A nanobody against a RelE family toxin, one step at a time

The surface this nanobody covers lies in the N-terminal part of a type II toxin-antitoxin RelE family toxin from Rothia nasimurium. It combines a short strand with helices that mix hydrophobic and charged side chains. All structures and binding effects here are computed predictions, with no laboratory measurement behind them.

Target sequence: MAYKVTLSRQAEKFLDRLLVGDRNSALDIHRALKELAENPRPIGSQKLEGSKNSYRIKVKVYRVLYRIDGDRIVVEVFKIGHRREVYRGL

Starting nanobody: QVQLVESGGGLVQAGGSLRLSCAASGLTYRPNLMGWFRQAPGKEREFVAAINSGGDTNYADSVKGRFTISRDNSKNTQYLQMNSLKPEDTAVYYCAALTLSKSNPADLYDYWGQGTQVTVSS

The two are predicted to dock like this:
Amino acid sequence: MAYKVTLSRQAEKFLDRLLVGDRNSALDIHRALKELAENPRPIGSQKLEGSKNSYRIKVKVYRVLYRIDGDRIVVEVFKIGHRREVYRGL
Amino acid sequence: QVQLVESGGGLVQAGGSLRLSCAASGLTYRPNLMGWFRQAPGKEREFVAAINSGGDTNYADSVKGRFTISRDNSKNTQYLQMNSLKPEDTAVYYCAALTLSKSNPADLYDYWGQGTQVTVSS
């Protein structure tokens, strides 16, 4: 029923730094991750252009990039970052 | 039951130093963030300092260069070293901790201590 949410090492480190630097935005991102566990395609989720199963959600100036693995019932958050930087190297 | 217990508060003269401690018990996981807030009479509670599990820190502008936060990861304990204290630092100081569930990182728990009084006399 609910998806398991996993975080890449980059996503974990970004959230740890954000917790200390901008606690309220980090809390907003955590609320969005909880929502992804219940619905991996929430309102405002957008498929990344040119991808098969990668998506993003917006939280303030931040972006959460994730993949949906429907077979394993997993949301794989592979990158979190500022909107100006998060898409580099994709 | 999770408990955060502050210690080290008290009365000190301006220019003096004080070290606050906060011990956390009953936590299933190591806190991702530990920190201090303070509240003076008639004022809103304000952020003082925070430290994450990796040792990154942040401070309110009013305490930068005077206060230092640290943590002992093995004991879920954090410390606030307060130097060059001013009467304006007089407040109840609250320890706080934020913990992410290891089984589901989307789950987040926020814990607070009861507070310890710091009084700085001129």
């Amino acid at each position: 029923m609910a998806y398991k949410v996993t975080l890449s090492r980059q996503a974990e480190k970004f959230l740890d730094r954000l917790l200390v630097g901008d606690r309220n935005s980090a809390l907003d991102i955590h609320r969005a991750l909880k929502e992804l566990a219940e619905n991996p395609r929430p309102i405002g989720s957008q498929k990344l252009e040119g991808s098969k199963n990668s998506y993003r959600i917006k939280v303030k100036v931040y972006r959460v990039l994730y993949r949906i693995d429907g077979d394993r019932i997993v949301v794989e958050v592979f990158k979190i970052g500022h909107r100006r930087e998060v898409y580099r190297g994709l | 039951q999770v408990q955060l217990v502050e210690s080290g508060g008290g009365l000190v003269q301006a220019g003096g130093s004080l070290r606050l401690s906060c011990a956390a018990s009953g936590l299933t996981y190591r806190p991702n963030l530990m920190g201090w807030f303070r509240q003076a009479p008639g004022k809103e509670r304000e952020f003082v300092a925070a430290i994450n599990s990796g040792g990154d820190t942040n401070y309110a502008d009013s305490v930068k260069g005077r206060f230092t936060i640290s943590r002992d990861n093995s004991k879920n304990t954090q410390y606030l070293q307060m130097n060059s204290l001013k009467p304006e630092d007089t407040a109840v100081y609250y320890c706080a901790a934020l913990t992410l569930s290891k089984s589901n990182p989307a789950d987040l728990y926020d814990y607070w201590g009861q507070g310890t009084q710091v009084t700085v006399s001129s």

Numbering is sequential along each chain, so it differs from standard antibody schemes. At the start, the binder's CDR1 and CDR2 lie over target Asp16, Leu19 and Val20. Its CDR3 reaches Leu7, Leu19, Leu27, His30, Leu33 and Lys34, with salt bridges from binder Asp107 to target Lys34 and from Asp110 to Arg23. Each step modifies the best design so far, which I call the template. Substituted residues always belong to the binder, and the partners they touch belong to the target.

Step 1. Asn58 to Glu changes a CDR2 residue that rests against Val20 and hydrogen bonds to its backbone. After this substitution, the binder is predicted to bind more loosely. The variant has no reliable modelled pose. Glutamate cannot donate a hydrogen bond as the amide can, and this template may not make up for the loss.

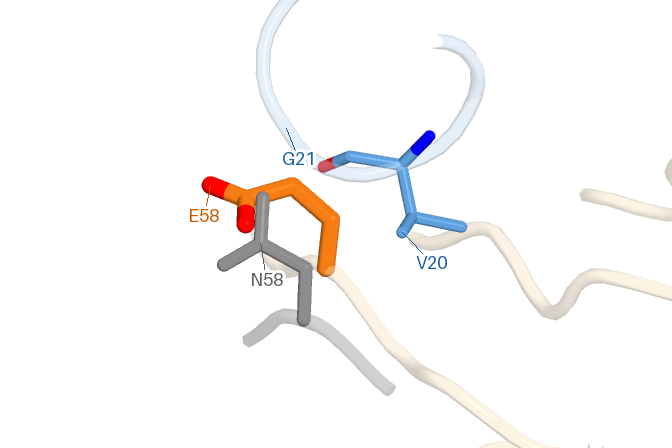
Asn58 to Glu near target Val20 and Gly21, with the old side chain gray, the new one orange and target residues blue. Throughout, dashed lines are the polar contacts of just the one model drawn; the text goes by what most predictions agree on, which may be fewer bonds.

Step 2. Leu98 to Thr alters a CDR3 contact with Leu19. On a quick pass, the prediction is that it hurts binding badly. The binder can no longer be placed with confidence. Threonine is shorter and partly polar, so it probably covers that hydrophobic side chain poorly.

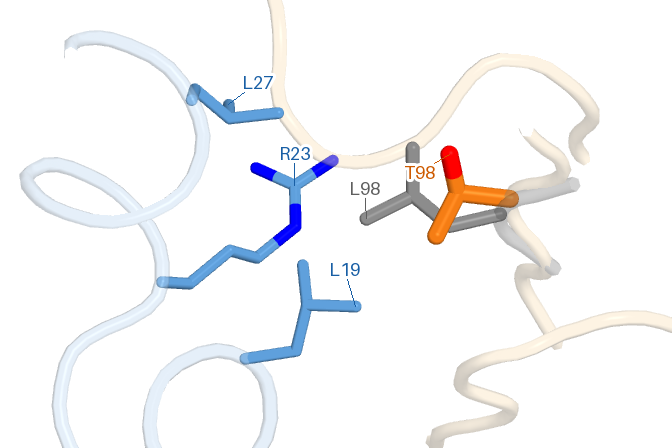
Leu98 to Thr, laid onto the earlier pose, with target Leu19, Arg23 and Leu27.

Step 3. Leu33 to Met comes with Asn104 to Tyr. Leu33, in CDR1, sits against Leu19 and Val20, while Asn104, in CDR3, grazes Val5. Predicted affinity is lower than the template's. The pose is uncertain, so either a more flexible side chain on the hydrophobic patch or a bulky ring beside the strand could be responsible.

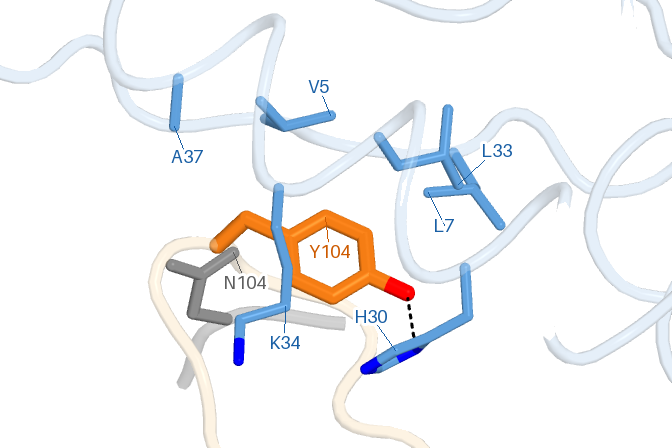
Asn104 to Tyr with target Val5, Leu7, His30, Leu33, Lys34 and Ala37.

Step 4. Ile51 to Val and Asp56 to Tyr are both in CDR2. Both old residues brush Val20, and Asp56 also brushes Arg17. After the pair, the binder is expected to bind far more loosely. No dependable pose emerges, and such light contacts hardly explain the drop. One or both residues may help shape the loop.

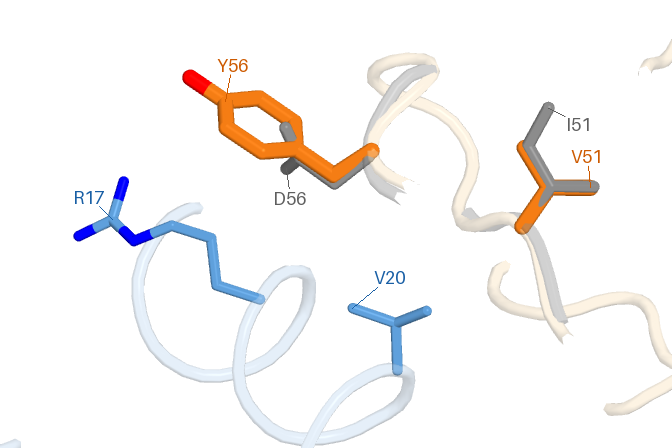
Asp56 to Tyr and Ile51 to Val, laid onto the earlier pose, with target Arg17 and Val20.

Step 5. Asn52 to Lys is paired with Pro105 to Trp. Asn52, in CDR2, hydrogen bonds to the Asp16 backbone, and Pro105, in CDR3, leans on Leu7. The pair seems to hurt modelled binding severely. The docking is unresolved. Lysine may be too long to keep the hydrogen bond, and tryptophan may be too large for its spot.

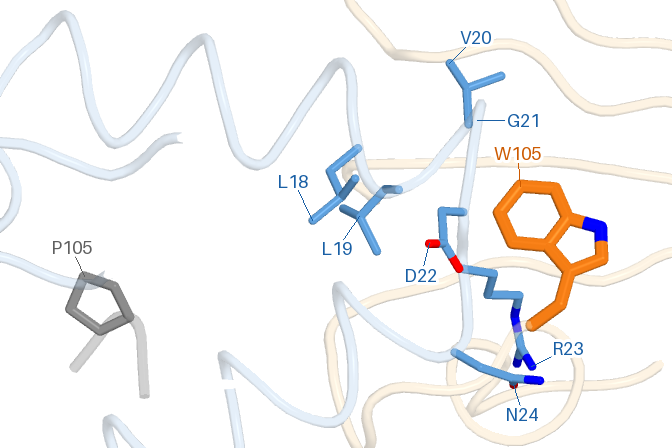
Pro105 to Trp, laid onto the earlier pose, with target residues Leu18 through Asn24.

Step 6. Pro105 to Val and Leu108 to Gly replace CDR3's contacts with Leu7 and with Leu27 and His30, respectively. Predicted affinity is higher, and this variant becomes the template. Val105 forms a backbone-to-backbone hydrogen bond with Val5 and nestles among Val5, Leu7, Leu33 and Lys34, while the Gly108 backbone bonds to Lys34. Elsewhere, binder Phe47 picks up Arg23, Asn52 settles against Asp16 and Leu100 reaches Leu15. Binder Leu33 loses Val20, and Ala106 lifts away from target Leu33 and Lys34. Valine supplies the backbone NH that proline lacks, and glycine may let the loop reseat, but their shares cannot be separated.

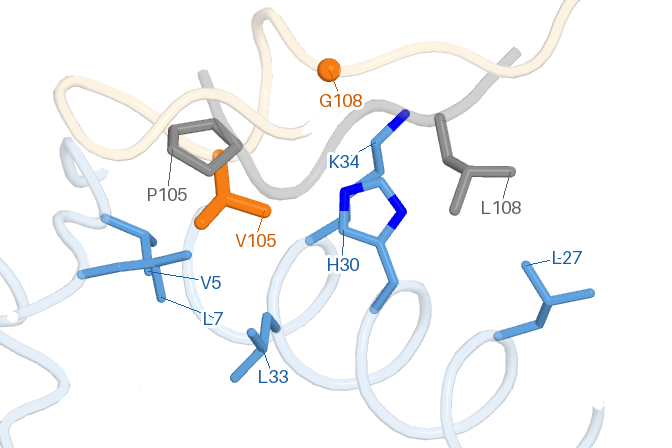
Pro105 to Val and Leu108 to Gly with target Val5, Leu7, Leu27, His30, Leu33 and Lys34.

Step 7. Ser101 to Leu enlarges a CDR3 residue that only skims Leu7. After this substitution, the binder is predicted to bind more weakly. Leu101 finds no lasting partner, and Val105 loses touch with Lys34. The added hydrophobic bulk may disturb the loop without burying anything in return.

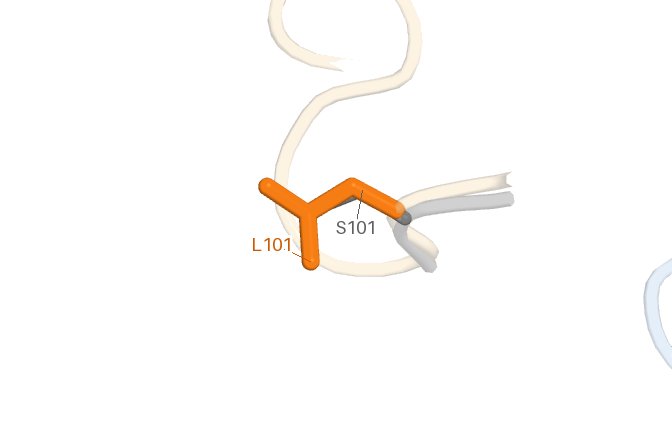
Ser101 to Leu, with no target residue close enough to be drawn.

Step 8. Asp56 to Ser comes with Asn104 to Ser. Asp56 grazes Val20, whereas Asn104 now lies against Lys4 and hydrogen bonds to the Val5 backbone. At a glance, the prediction is that binding suffers greatly. No trustworthy pose is found. Serine may be too short to reach the strand, though both poor variants lacking Asp56 also leave that position under suspicion.

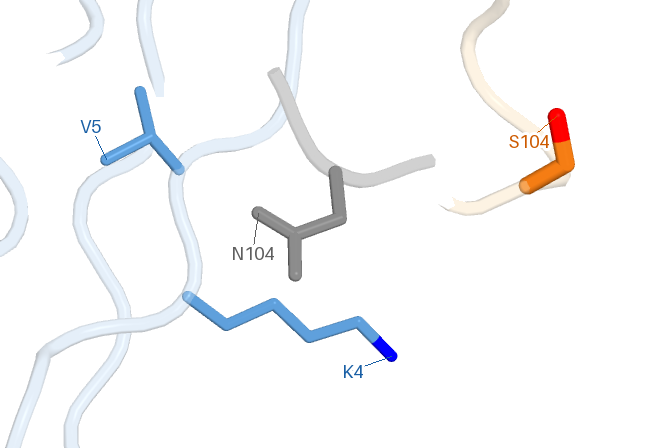
Asn104 to Ser, laid onto the earlier pose, with target Lys4 and Val5.

Step 9. Asn58 to Glu returns on the current template, where the asparagine still touches Val20 and bonds to its backbone. Computed affinity is higher, so Glu58 is carried forward. It forms a salt bridge with Arg23, while binder Phe37 loses contact with that arginine. This substitution went the opposite way in step 1, so context matters: the CDR3 changes may have positioned the binder so that the charges can pair.

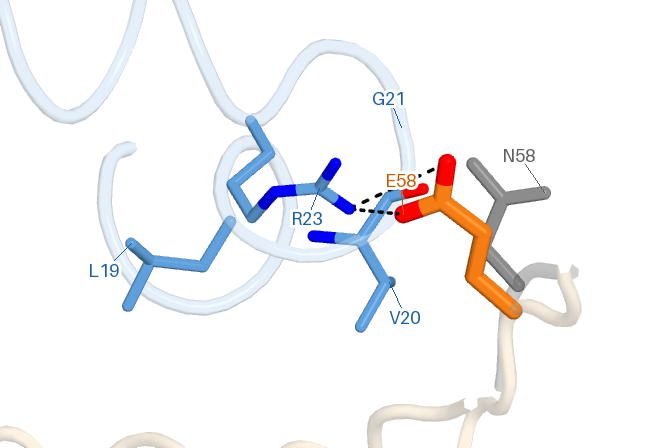
Asn58 to Glu with target Leu19, Val20, Gly21 and Arg23.

Step 10. Leu100 to Ile and Ser101 to Asn change CDR3 neighbors. Leu100 contacts Leu15 and His30, and Ser101 skims Leu7. With both in place, the binder is predicted to bind tighter, and they join the template. Ile100 keeps the same partners and Asn101 has no steady one, so the contacts do not explain the gain. A subtle change in fit or loop shape is possible.

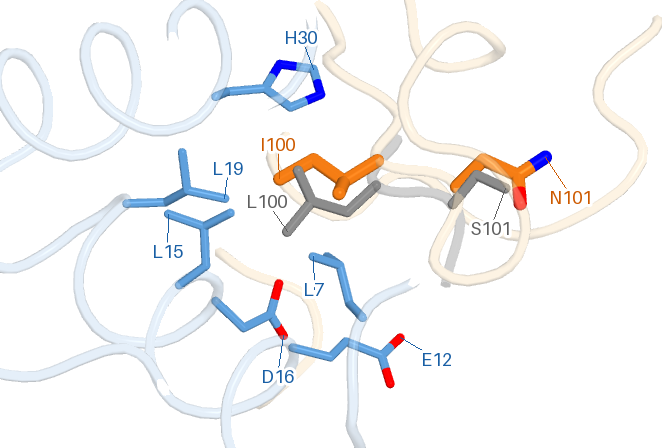
Leu100 to Ile and Ser101 to Asn with target Leu7, Glu12, Leu15, Asp16, Leu19 and His30.

Step 11. Ser53 to Gly accompanies Ala106 to Leu. Ser53, in CDR2, hydrogen bonds to Asp16, and Ala106, in CDR3, just reaches Lys34. The combination seems to hurt predicted binding sharply. The model cannot settle on a pose. Glycine removes the hydroxyl that suits Asp16's carboxylate, a plausible cause, although leucine may contribute.

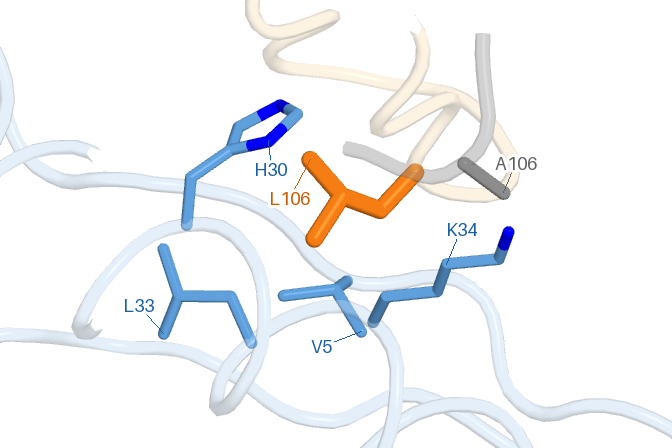
Ala106 to Leu with target Val5, His30, Leu33 and Lys34.

Step 12. Ile51 to Leu is combined with Val105 to Asn. Ile51 brushes Val20, while Val105 pairs with the Val5 backbone and sits among Val5, Leu7, Leu33 and Lys34. Expected affinity is far lower than the template's. The placement is unreliable. A polar amide probably suits that largely hydrophobic pocket poorly, but the change at 51 cannot be cleared.

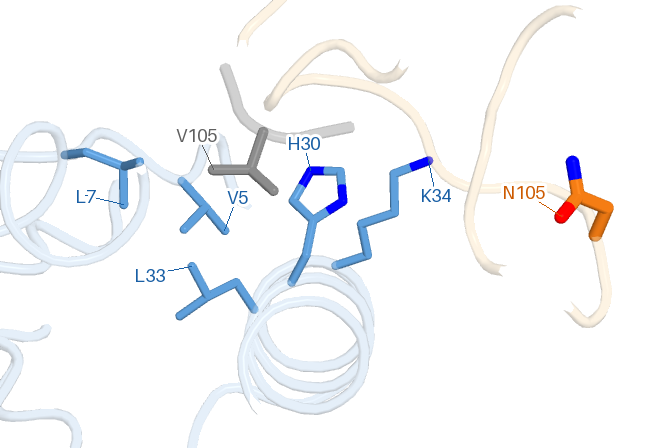
Val105 to Asn, laid onto the earlier pose, with target Val5, Leu7, His30, Leu33 and Lys34.

Step 13. Lys102 to Ser and Asn104 to Asp are both in CDR3. Lys102 pairs backbone to backbone with Leu7 and lies against Glu12, and Asn104 touches Lys4. After these substitutions, the binder is expected to bind about as before, so the template stays. Ser102 keeps both interactions and adds packing against Leu7, while Asp104 stays on Lys4. The backbone bond needs no particular side chain, which may explain the tolerance.

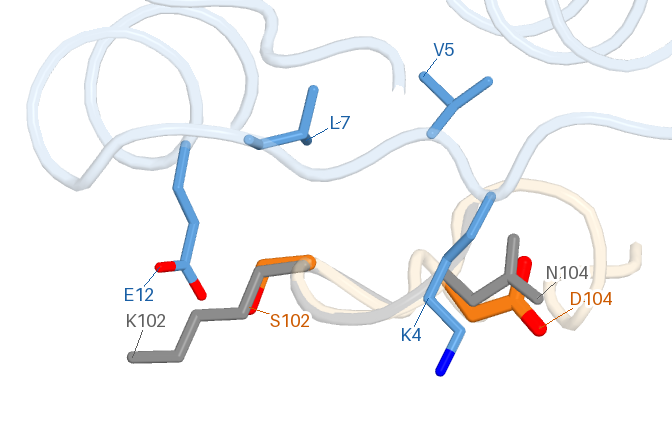
Lys102 to Ser and Asn104 to Asp with target Lys4, Val5, Leu7 and Glu12.

Step 14. Asn52 to Thr changes the residue that bonds to the Asp16 backbone and now also rests on Val20. The quick read is a large predicted loss of binding. Thr52 keeps Val20 but not the hydrogen bond. Binder Ser53 also loses its bond to Asp16 and Leu98 comes off Leu19, although Asp56 moves onto Val20. The amide appears to hold more of the interface in register than its own contacts suggest.

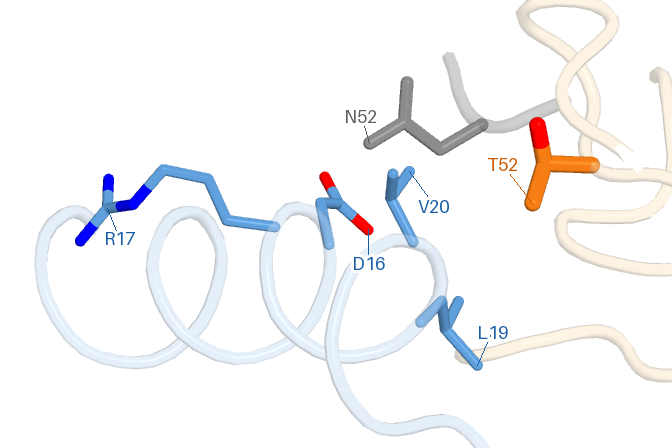
Asn52 to Thr with target Asp16, Arg17, Leu19 and Val20.

Step 15. Asn32 to Arg comes with Lys102 to Ser. Asn32, in CDR1, lightly touches Asp16 and Leu19, and Lys102 has its Leu7 backbone bond and Glu12 contact. Modelled affinity is lower than the template's. Yet Arg32 forms salt bridges with Glu12 and Asp16, and Ser102 keeps the backbone bond and hydrogen bonds to Glu12. These contacts do not explain the loss. Ser102 was tolerated alongside Asp104, so the cost of confining and desolvating the arginine is one tentative explanation.

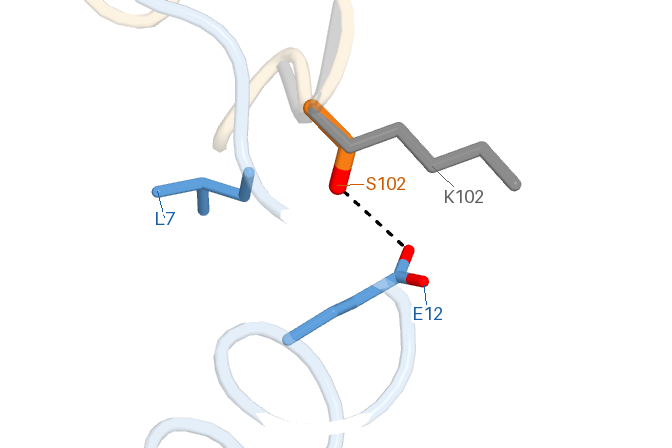
Lys102 to Ser with target Leu7 and Glu12.

Step 16. Ser53 to Phe and Val105 to Leu alter the hydrogen bond to Asp16 and the residue in the pocket beside Val5. After the pair, the binder is predicted to bind much more loosely. Leu105 retains the valine's backbone bond and all its partners, whereas Phe53 only grazes Asp16. As in step 11, the missing hydroxyl is the likelier cause, though neither step isolates it.

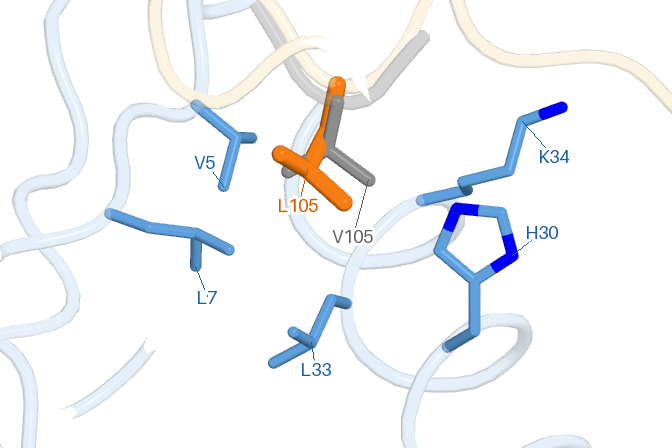
Val105 to Leu with target Val5, Leu7, His30, Leu33 and Lys34.

Step 17. Lys102 to Tyr puts a ring on the residue that pairs with Leu7 and touches Glu12. This seems to hurt modelled binding. Tyr102 keeps the Leu7 bond, adds hydrogen bonds to Thr6 and Asp16, and lies against Leu7, Glu12 and Asp16. However, Ser53 loses Asp16, Leu98 loses Leu19 and Val105 loses Leu7. The ring apparently makes its contacts at the expense of more useful ones.

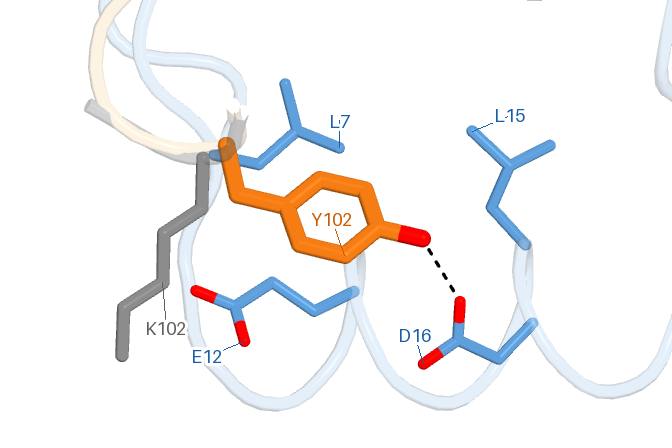
Lys102 to Tyr with target Leu7, Glu12, Leu15 and Asp16.

Step 18. Ala106 to Lys lengthens a side chain that just reaches Lys34. Predicted affinity is similar, and the template is unchanged. Lys106 makes the same glancing contact, so its charge can probably stay in solvent, clear of the target's lysine.

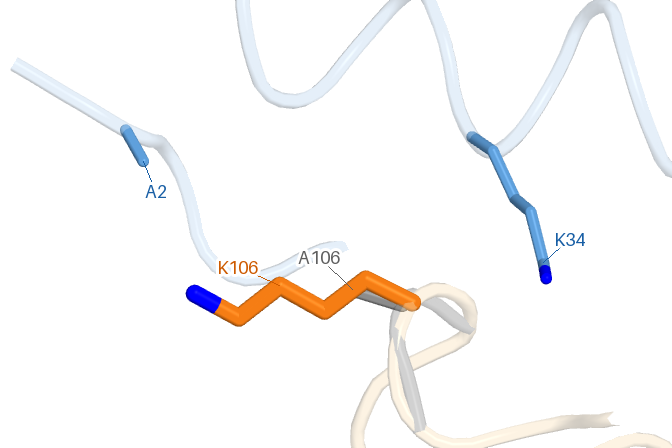
Ala106 to Lys with target Ala2 and Lys34.

Step 19. Thr57 to Phe changes a CDR2 residue that brushes Val20. After this substitution, the binder is expected to bind about as before, and the change is not carried forward. Phe57 has no steady target contact, suggesting that this position faces mostly away from the interface.

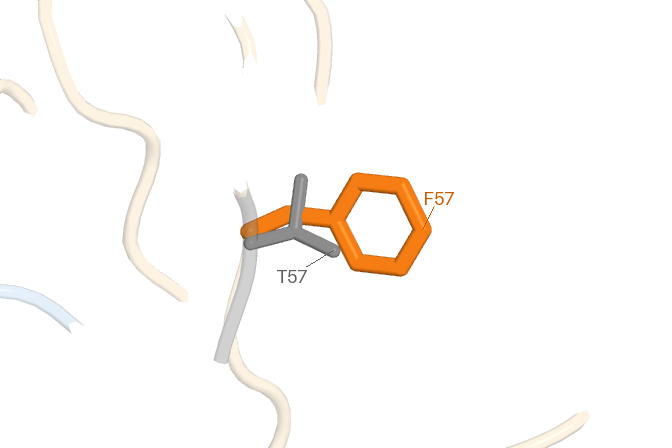
Thr57 to Phe, with no target residue close enough to be drawn.

The best design overall is the template from step 10, carrying Asn58 to Glu, Leu100 to Ile, Ser101 to Asn, Pro105 to Val and Leu108 to Gly. It is predicted to bind far better than the start, with a confidently modelled interface.

Final nanobody: QVQLVESGGGLVQAGGSLRLSCAASGLTYRPNLMGWFRQAPGKEREFVAAINSGGDTEYADSVKGRFTISRDNSKNTQYLQMNSLKPEDTAVYYCAALTINKSNVADGYDYWGQGTQVTVSS

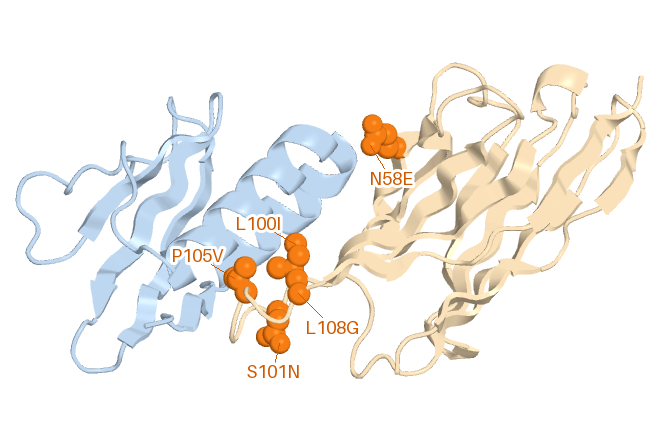
The final complex, with the target pale blue, the binder pale orange and side chains that differ from the start as orange spheres.

For this target, the predictions favor a CDR3 that pairs with the strand, through backbone bonds from binder 102 to Leu7 and from 105 to Val5. They favor a compact hydrophobic residue at 105, such as valine, together with Gly108, whose backbone meets Lys34. Along the helices, they favor hydrophobic cover, with binder Leu98 and Leu33 on target Leu19, and Ile100 on Leu15 and His30. In CDR2, they favor the Asn52 amide and probably the Ser53 hydroxyl at Asp16. With the revised CDR3 in place, they also favor Glu58 opposite Arg23, which binder Phe47 touches as well.

The predictions argue against threonine at 52 or 98, leucine at 101 and tyrosine at 102. Less certainly, they disfavor a polar or very large residue at 105, arginine at 32, and changes to Ile51 or Asp56. Lysine at 106 and phenylalanine at 57 look tolerated but unrewarding. Above all, they caution against adding contacts that displace the existing ones at target Asp16, Leu19 and Leu7.